A nanobody against a Flavobacteriales RNA-binding protein

Our target is an RNA-binding protein from Flavobacteriales, or possibly one domain of it. Its site is almost entirely helical, mixing greasy side chains with charged ones. Every structure and binding outcome here is computed rather than measured.

The target sequence: MSSKNEYTIKDLIQKMLKSYQIEDKVQETELRQSWEKLMGSMIDKHTVQLAIKNEKLYLKVDSPVLRQELSYGKSLIIEKVNDHYGKAVIKDVVLR

The starting nanobody, our first lead: EVQLVESGGGLVQAGGSLRLSCVASGISYSLLFAAWYRQPPGNERDWVATILFGTTFYADSVKGRFTVSRDNAKNTLYLQMNSLEPEDTATYYCWDFLRNIWGQGTLVTVSS

In silico complex, binder last:
């Protein structure tokens, strides 16, 4: 009785953790494929790495000037990305 | 309804200059994040220049020859093209980041 309940709880926790990791990777992949359409060719070209984790969008940008300008527009980026998905997928942008 | 209208294209000899305009019509708002693209005949659309708030970025092929500027009072984006070359022949489009809309284009032809 308690042993089966403990297995079920552990299974649910593992299933949730895997689901969150898979969802982030799926969203990340879809966003990378749409990035040029959303942000334009210049930003797409200079975006070396894009990742989504825990409702944060991580962007590695190989132009220091562009990175600085993007940091001023984080709220616009968040709005643009969430509008693309029709829901709040991210709530912060981390520029590296 | 917001529309972007490009103008200022035409025929010019190599070494000449043109200034293109992109006017946002329908409702007044600034083009804070906007870009110029061009499509050479029979080719894909290529990025030319971007204005992002107060900073401009240029494709290597146009650096030093092209300059982007913005007049917020007129809701207009400009592309000053100097030292034009035949390879600059294309239909030029402006793009509004926020609304993801394009203008209809203006043709620039640079003759030898």
């Amino acid at each position: 009785m308690s042993s089966k309940n403990e297995y079920t709880i552990k299974d649910l926790i593992q299933k949730m953790l895997k689901s969150y990791q898979i969802e982030d990777k799926v969203q990340e992949t879809e966003l990378r494929q749409s990035w040029e359409k959303l942000m334009g060719s210049m930003i797409d070209k200079h975006t070396v790495q894009l990742a989504i984790k825990n409702e944060k969008l991580y962007l590695k940008v190989d132009s220091p000037v562009l990175r600085q300008e993007l940091s001023y527009g984080k709220s616009l980026i968040i709005e643009k990305v969430n509008d693309h998905y029709g829901k709040a997928v991210i709530k912060d942008v981390v520029l590296r | 309804e917001v529309q972007l209208v490009e103008s200022g294209g035409g025929l010019v000899q190599a070494g000449g200059s043109l200034r293109l305009s992109c006017v946002a019509s329908g409702i007044s708002y600034s083009l804070l994040f906007a870009a110029w693209y061009r499509q050479p005949p029979g080719n894909e659309r290529d990025w030319v220049a971007t204005i992002l708030f107060g900073t401009t970025f240029y494709a290597d092929s146009v650096k030093g020859r092209f300059t982007v500027s913005r007049d917020n009072a007129k809701n207009t984006l400009y592309l000053q093209m100097n030292s034009l070359e035949p390879e600059d022949t294309a239909t030029y489009y402006c793009w509004d980041f926020l609304r993801n809309i394009w203008g209809q284009g203006t043709l620039v032809t640079v003759s030898s």

Numbering runs sequentially along each chain, without an antibody scheme. The site spans target residues K37 to I43 and part of the stretch from V65 to K80. The binder's framework residues Y37 and W47 meet target S41 and M42, its CDR2 loop faces M42, V65, L66 and E69, and its CDR3 reaches M39, G40 and K80. Substitutions are always in the binder.

1. Can you say whether the binder should attach better after F to M at position 33, L to Y at 52 and L to I at 98? No, it is predicted to attach far less well. Binder L52 rests against target E69, while F33 and L98 make little contact. The variant has no reliable docked structure, so crowding by the larger tyrosine is only a guess. We keep the starting design.

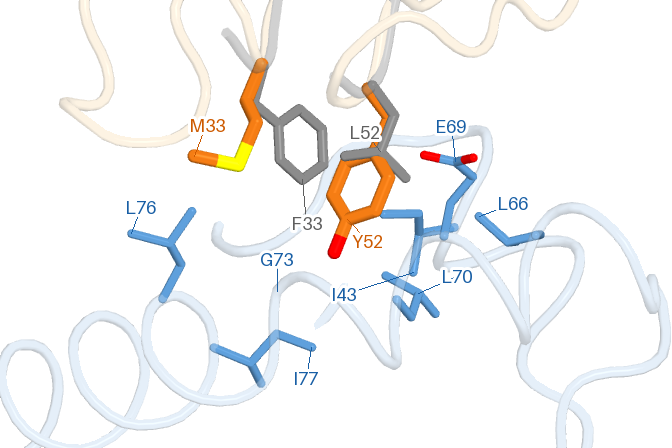
L to Y at 52 and F to M at 33 are overlaid on the lead's pose near target I43, E69 and L70, with old side chains gray, new ones orange and target residues blue. Dashes in these pictures mark polar contacts in a single prediction; the text follows the consensus of the predictions, so the two can differ.

2. Will T to S at position 55 and N to T at 100 let the binder engage more strongly? Yes, far more strongly in the prediction. Serine gives up threonine's contact with target V65 but keeps the hydrogen bond to E69, and the backbones of binder residues 53, 54 and 55 now bond to E69 too. Losing a methyl group may let the loop settle around that glutamate. Binder T100 also hydrogen-bonds to target K80, which asparagine only grazed. Either substitution could be responsible, and both enter the current lead.

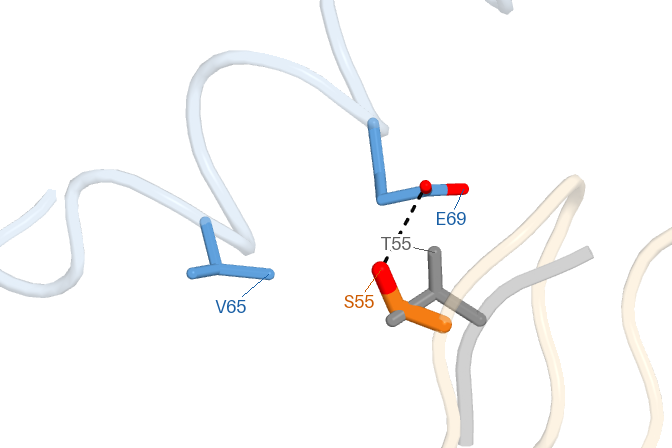
T to S at 55 is shown with target V65 and E69.

3. True or false: with Y to A at position 29, L to I at 52 and T to D at 100, predicted binding is less tight than the current lead's. True, by a wide margin. Position 29 has no lasting contact either way. Isoleucine reaches target I43, but the backbone bonds from binder F53 and G54 to E69 vanish, as does F53's contact with Y72. Aspartate, despite its complementary charge, loses the hydrogen bond to K80.

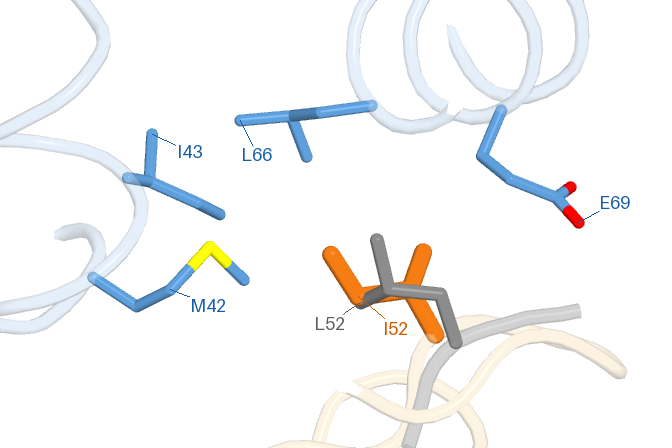
L to I at 52 is shown with target I43 and E69.

4. Before we order F to M at position 53 with L to F at 98, do they hurt predicted binding? Yes, it suffers. Methionine in CDR2 keeps the backbone bond to target E69 and contact with Y72, but loses G73. Binder F98 leans on L76 and E79, which leucine only brushed. A flat ring may cover the helix at G73 better than a flexible chain, though the two effects cannot be separated.

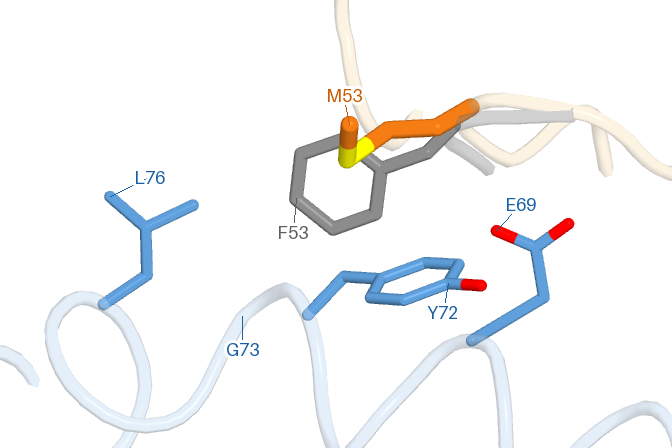
F to M at 53 is shown with target Y72 and G73.

5. With F to Y at position 57 and T to D at 100, would you expect a stronger or weaker binder? Much weaker, as modelled, with no dependable placement on the target. Binder F57 normally lies against target M42, V65 and L66, a greasy patch that may not welcome a hydroxyl. But aspartate again replaces the threonine that bonds to K80, so tyrosine cannot be blamed alone.

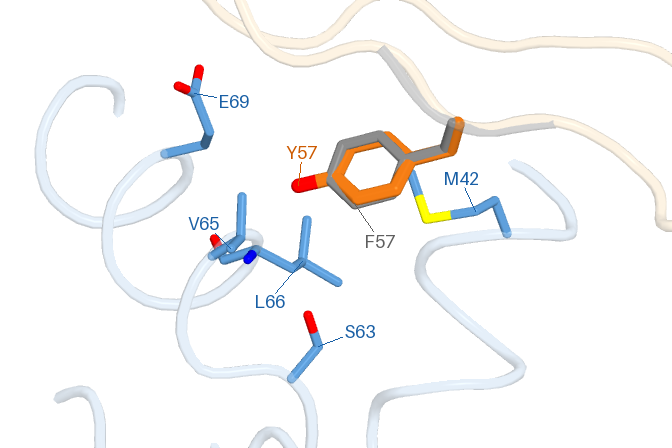
F to Y at 57 is overlaid on the lead's pose beside target M42, V65 and L66.

6. Compared with the current lead, do F to I at position 57 and T to K at 100 improve predicted binding? No, it declines sharply, and the complex is uncertain. Isoleucine is greasy but lacks the ring's reach across the M42 patch. Lysine would bring a positive charge near target K80, where threonine supplies a hydrogen bond. Either could matter.

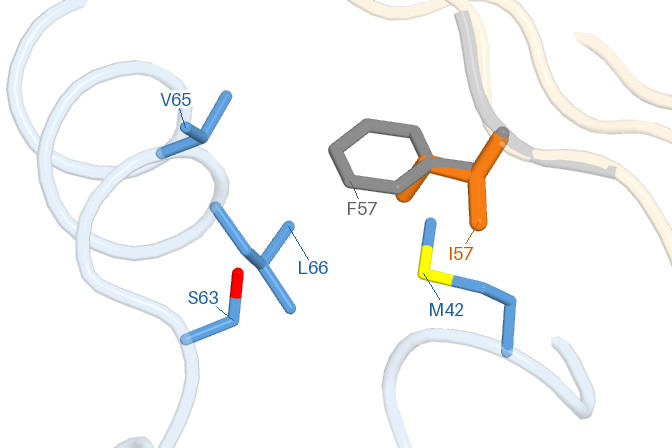
F to I at 57 is overlaid on the lead's pose beside target M42, V65 and L66.

7. Would you say the binder attaches better after S to L at position 55 and F to E at 57? No, predicted attachment is far poorer, and no trustworthy arrangement emerges. Leucine cannot make serine's side-chain hydrogen bond to target E69. Glutamate would put a charge against M42, V65 and L66, probably at a high cost in lost hydration.

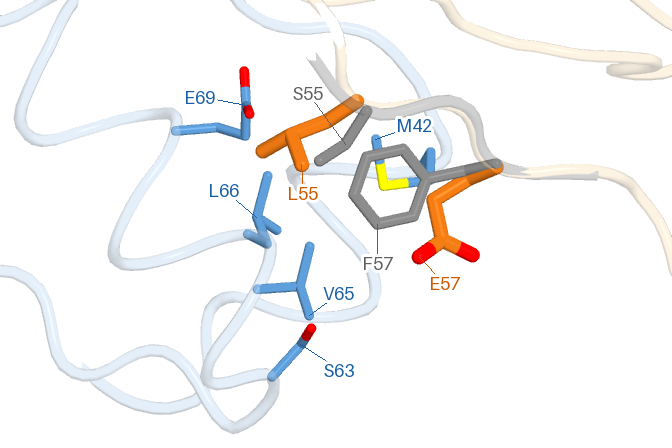
F to E at 57 and S to L at 55 are overlaid on the lead's pose near target M42, V65 and E69.

8. Will L to F at position 52, S to Y at 55 and F to V at 97 strengthen engagement? No, it is predicted to be far weaker, with the binder's position unresolved. New rings would flank the loop that holds target E69, while CDR3 loses the ring lying against M39 and K80. Crowding in one place and a gap in the other are both plausible.

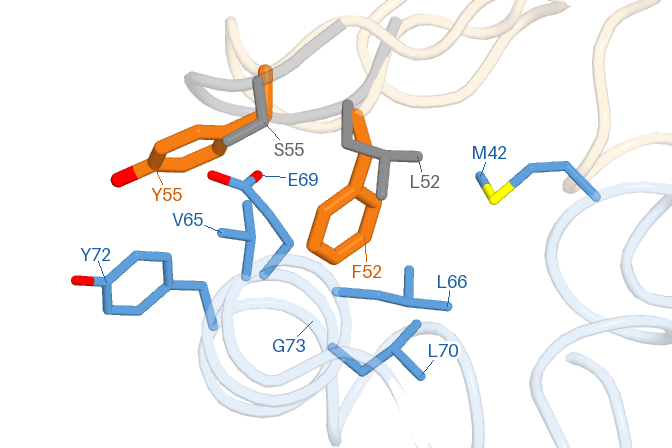
L to F at 52 and S to Y at 55 are overlaid on the lead's pose near target V65, E69 and L70.

9. True or false: F to V at position 57 with L to R at 98 loosens predicted binding. True, and greatly. Valine retains target M42 but loses V65 and L66, suggesting it is too short to span the patch. Arginine merely skims K80, a like charge. A new contact between binder F53 and target L76 does not make up the difference.

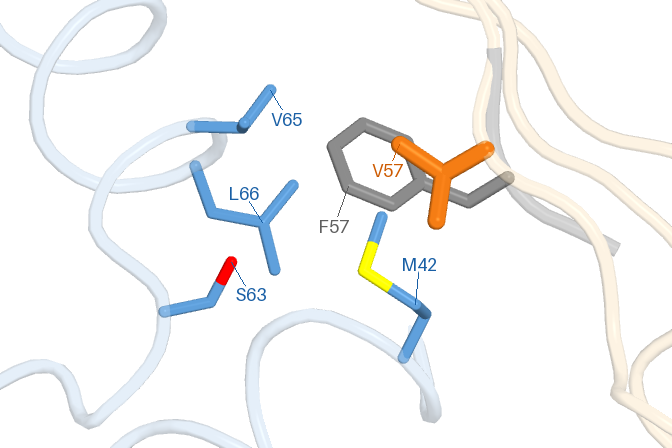
F to V at 57 is shown with target M42, V65 and L66.

10. Suppose we order F to M at position 57 and L to A at 98: is predicted binding harmed? Yes, though the drop is moderate. Methionine holds target M42 and L66 and loses only V65, so its length may make it a partial stand-in for phenylalanine. Alanine, like leucine, makes only glancing contact, and binder F33 picks up target I43. The current lead stands.

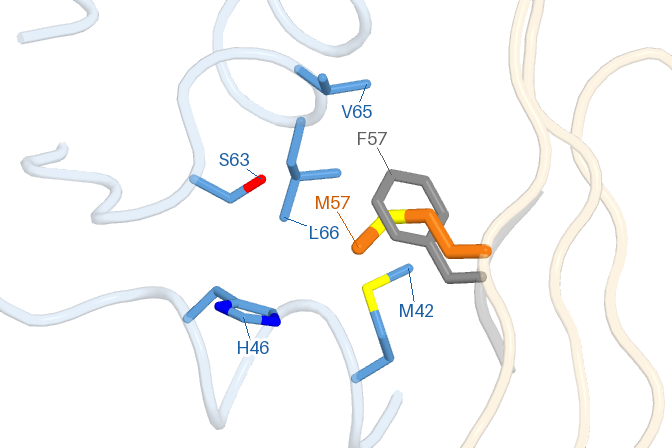
F to M at 57 is shown with target M42, V65 and L66.

11. If we make F to M at both positions 53 and 57, is the binder stronger or weaker? Far weaker in the prediction, with no convincing fit. Each methionine has already appeared in a variant with reduced contact, to target G73 in one case and V65 in the other. Removing both rings may leave CDR2 too little support.

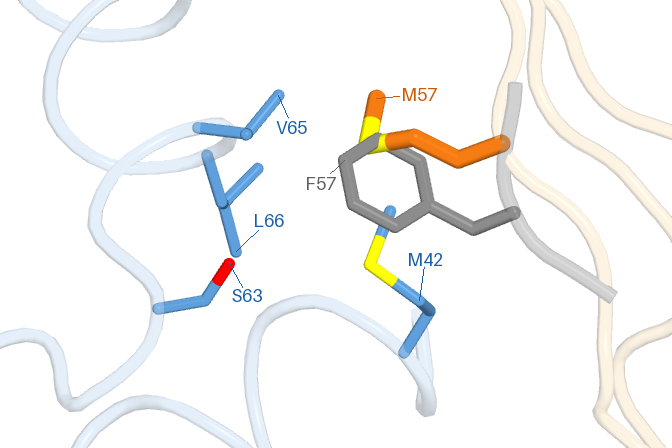
F to M at 57 is shown with target M42, V65 and L66.

12. Against the current lead, does predicted binding improve with L to Q at position 52 and S to R at 55? No, it falls steeply. Both original side chains touch target E69. Glutamine makes a greasy position polar, while arginine trades a hydroxyl for a long, positive side chain. With no credible bound structure, we cannot tell which matters.

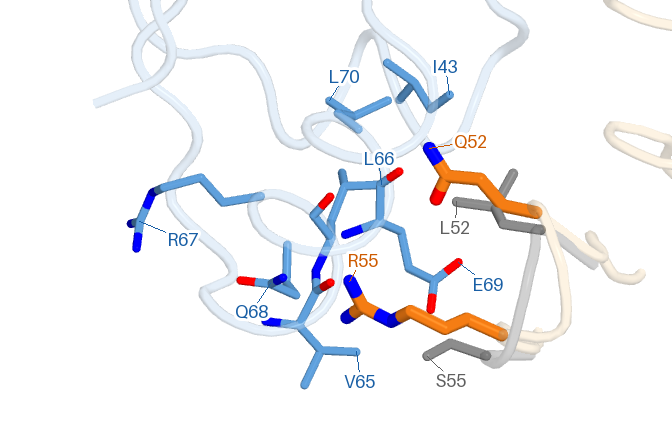
S to R at 55 and L to Q at 52 are overlaid on the lead's pose near target V65, L66 and E69.

13. Can you tell whether the binder attaches better after F to L at position 33 and F to W at 53? Yes, it is predicted to attach better. Tryptophan keeps the backbone bond to target E69 and the contacts with Y72 and G73, and now presses against E69 and L76 as well. Glycine leaves room on a helix that a broad ring can plausibly fill. Position 33 shifts from brushing L70 to brushing L76, so tryptophan is the likelier cause, though it is not tested alone. Both join the current lead.

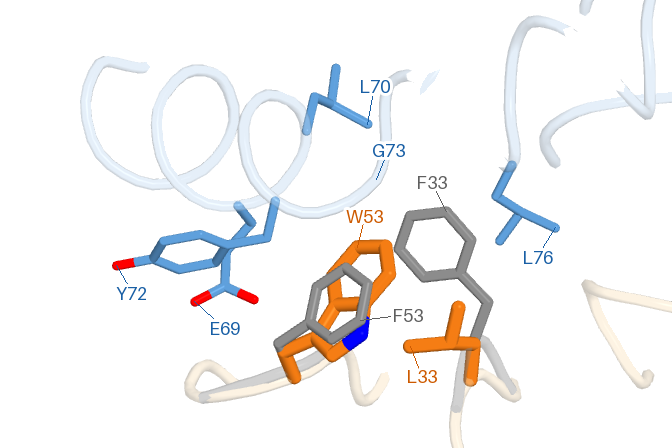
F to W at 53 and F to L at 33 are shown with target Y72, G73 and L76.

14. Will T to V at position 50, L to H at 52 and F to W at 57 make the binder engage more strongly? No, far less strongly by prediction, and its placement is doubtful. Binder T50 and F57 both touch target M42, and L52 touches E69. Tryptophan may overfill the space at 57, but the other substitutions cloud that reading.

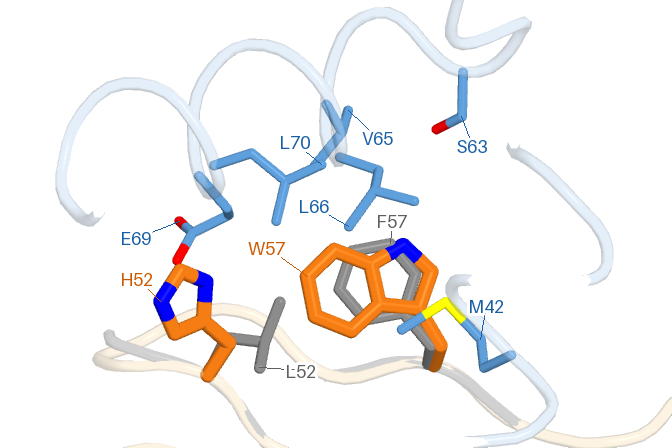
F to W at 57 and L to H at 52 are overlaid on the lead's pose near target M42, L66 and E69.

15. True or false: G to A at position 54, S to L at 55 and F to N at 57 give looser predicted binding. True, much looser, and the model finds no settled complex. Binder G54 and S55 both hydrogen-bond to target E69, and neither new side chain can do so. Asparagine is small and polar, probably a poor cover for M42, V65 and L66.

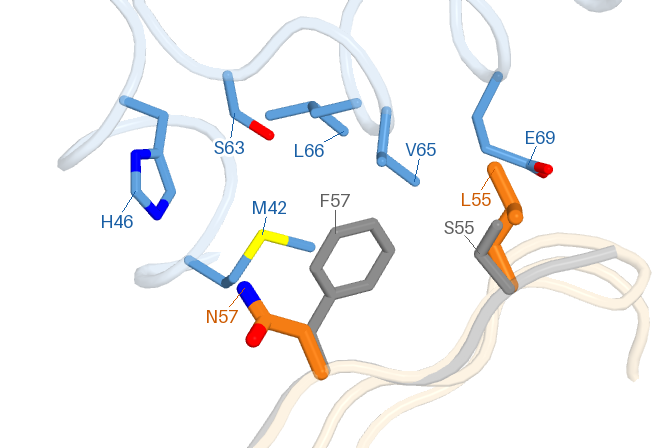
F to N at 57 and S to L at 55 are overlaid on the lead's pose near target M42, V65 and E69.

16. Before L to F at position 33, L to I at 52 and W to F at 53 go on the order sheet, do they hurt? Yes, predicted binding suffers. The restored F53 touches the same target residues as tryptophan, and binder F33 and I52 both reach I43. Yet the backbone bonds from 53 and 54 to E69 disappear, just as in the earlier I52 variant. Isoleucine branches close to the backbone and may distort the loop.

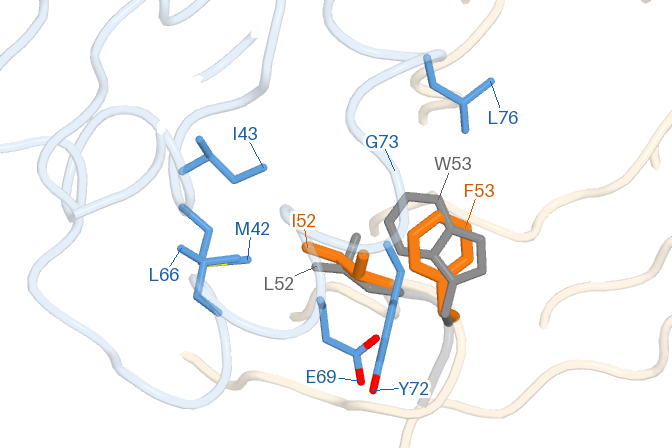
W to F at 53 and L to I at 52 are shown with target I43, E69 and Y72.

17. With G to S at position 54, S to R at 55 and T to E at 56, would you call the binder stronger or weaker? Stronger, as computed. Binder S54 keeps the backbone bond to target E69 and adds one from its hydroxyl. R55 gives up the side-chain bond but keeps the backbone one and lies along V65 and E69, while position 56 still makes no lasting contact. Serine may take over the hydroxyl's job from 55. Arginine is evidently tolerated here, so its earlier setback may reflect Q52 or the absence of S54. All three are kept.

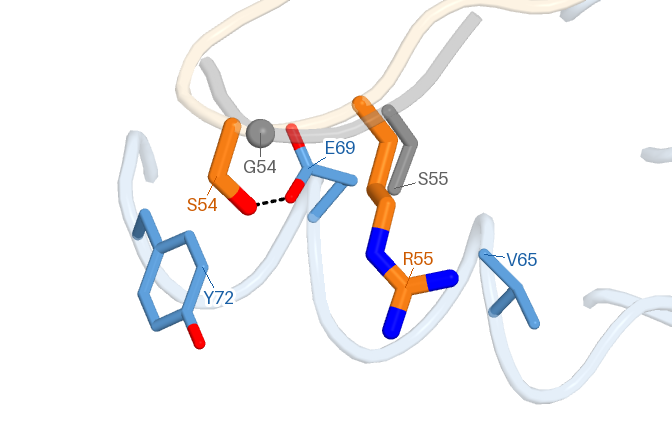
S to R at 55 and G to S at 54 are shown with target V65 and E69.

This variant is the best overall, predicted to bind far better than the start, with a confidently modelled interface. It carries L33, W53, S54, R55, E56 and T100.

The final sequence: EVQLVESGGGLVQAGGSLRLSCVASGISYSLLLAAWYRQPPGNERDWVATILWSREFYADSVKGRFTVSRDNAKNTLYLQMNSLEPEDTATYYCWDFLRTIWGQGTLVTVSS

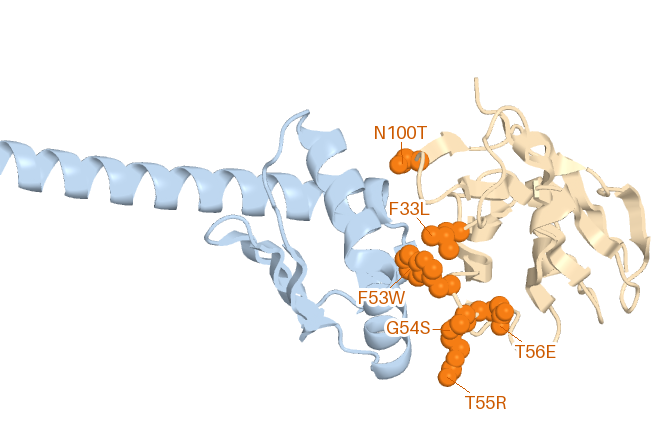
The final complex shows the target in pale blue, the binder in pale orange and side chains changed from the start as orange spheres.

What does this target want? The predictions favor a CDR2 whose backbone at 53 to 55 hydrogen-bonds to target E69, helped by a serine at 54 or 55. They favor leucine at binder position 52, a broad aromatic at 53 over Y72, G73 and L76, and phenylalanine at 57 across M42, V65 and L66. In CDR3, they favor a small, neutral hydrogen-bonding side chain at 100 for target K80. Binder W95 and F97 cover the region around M39, and Y37, W47 and T50 hold S41 and M42, though these positions are little tested or untested.

The predictions argue against replacing binder L52 or F57, putting methionine at 53, or placing a charge at 100. Since the substitutions always come in groups, these are patterns across variants, and none is a verdict on a single residue.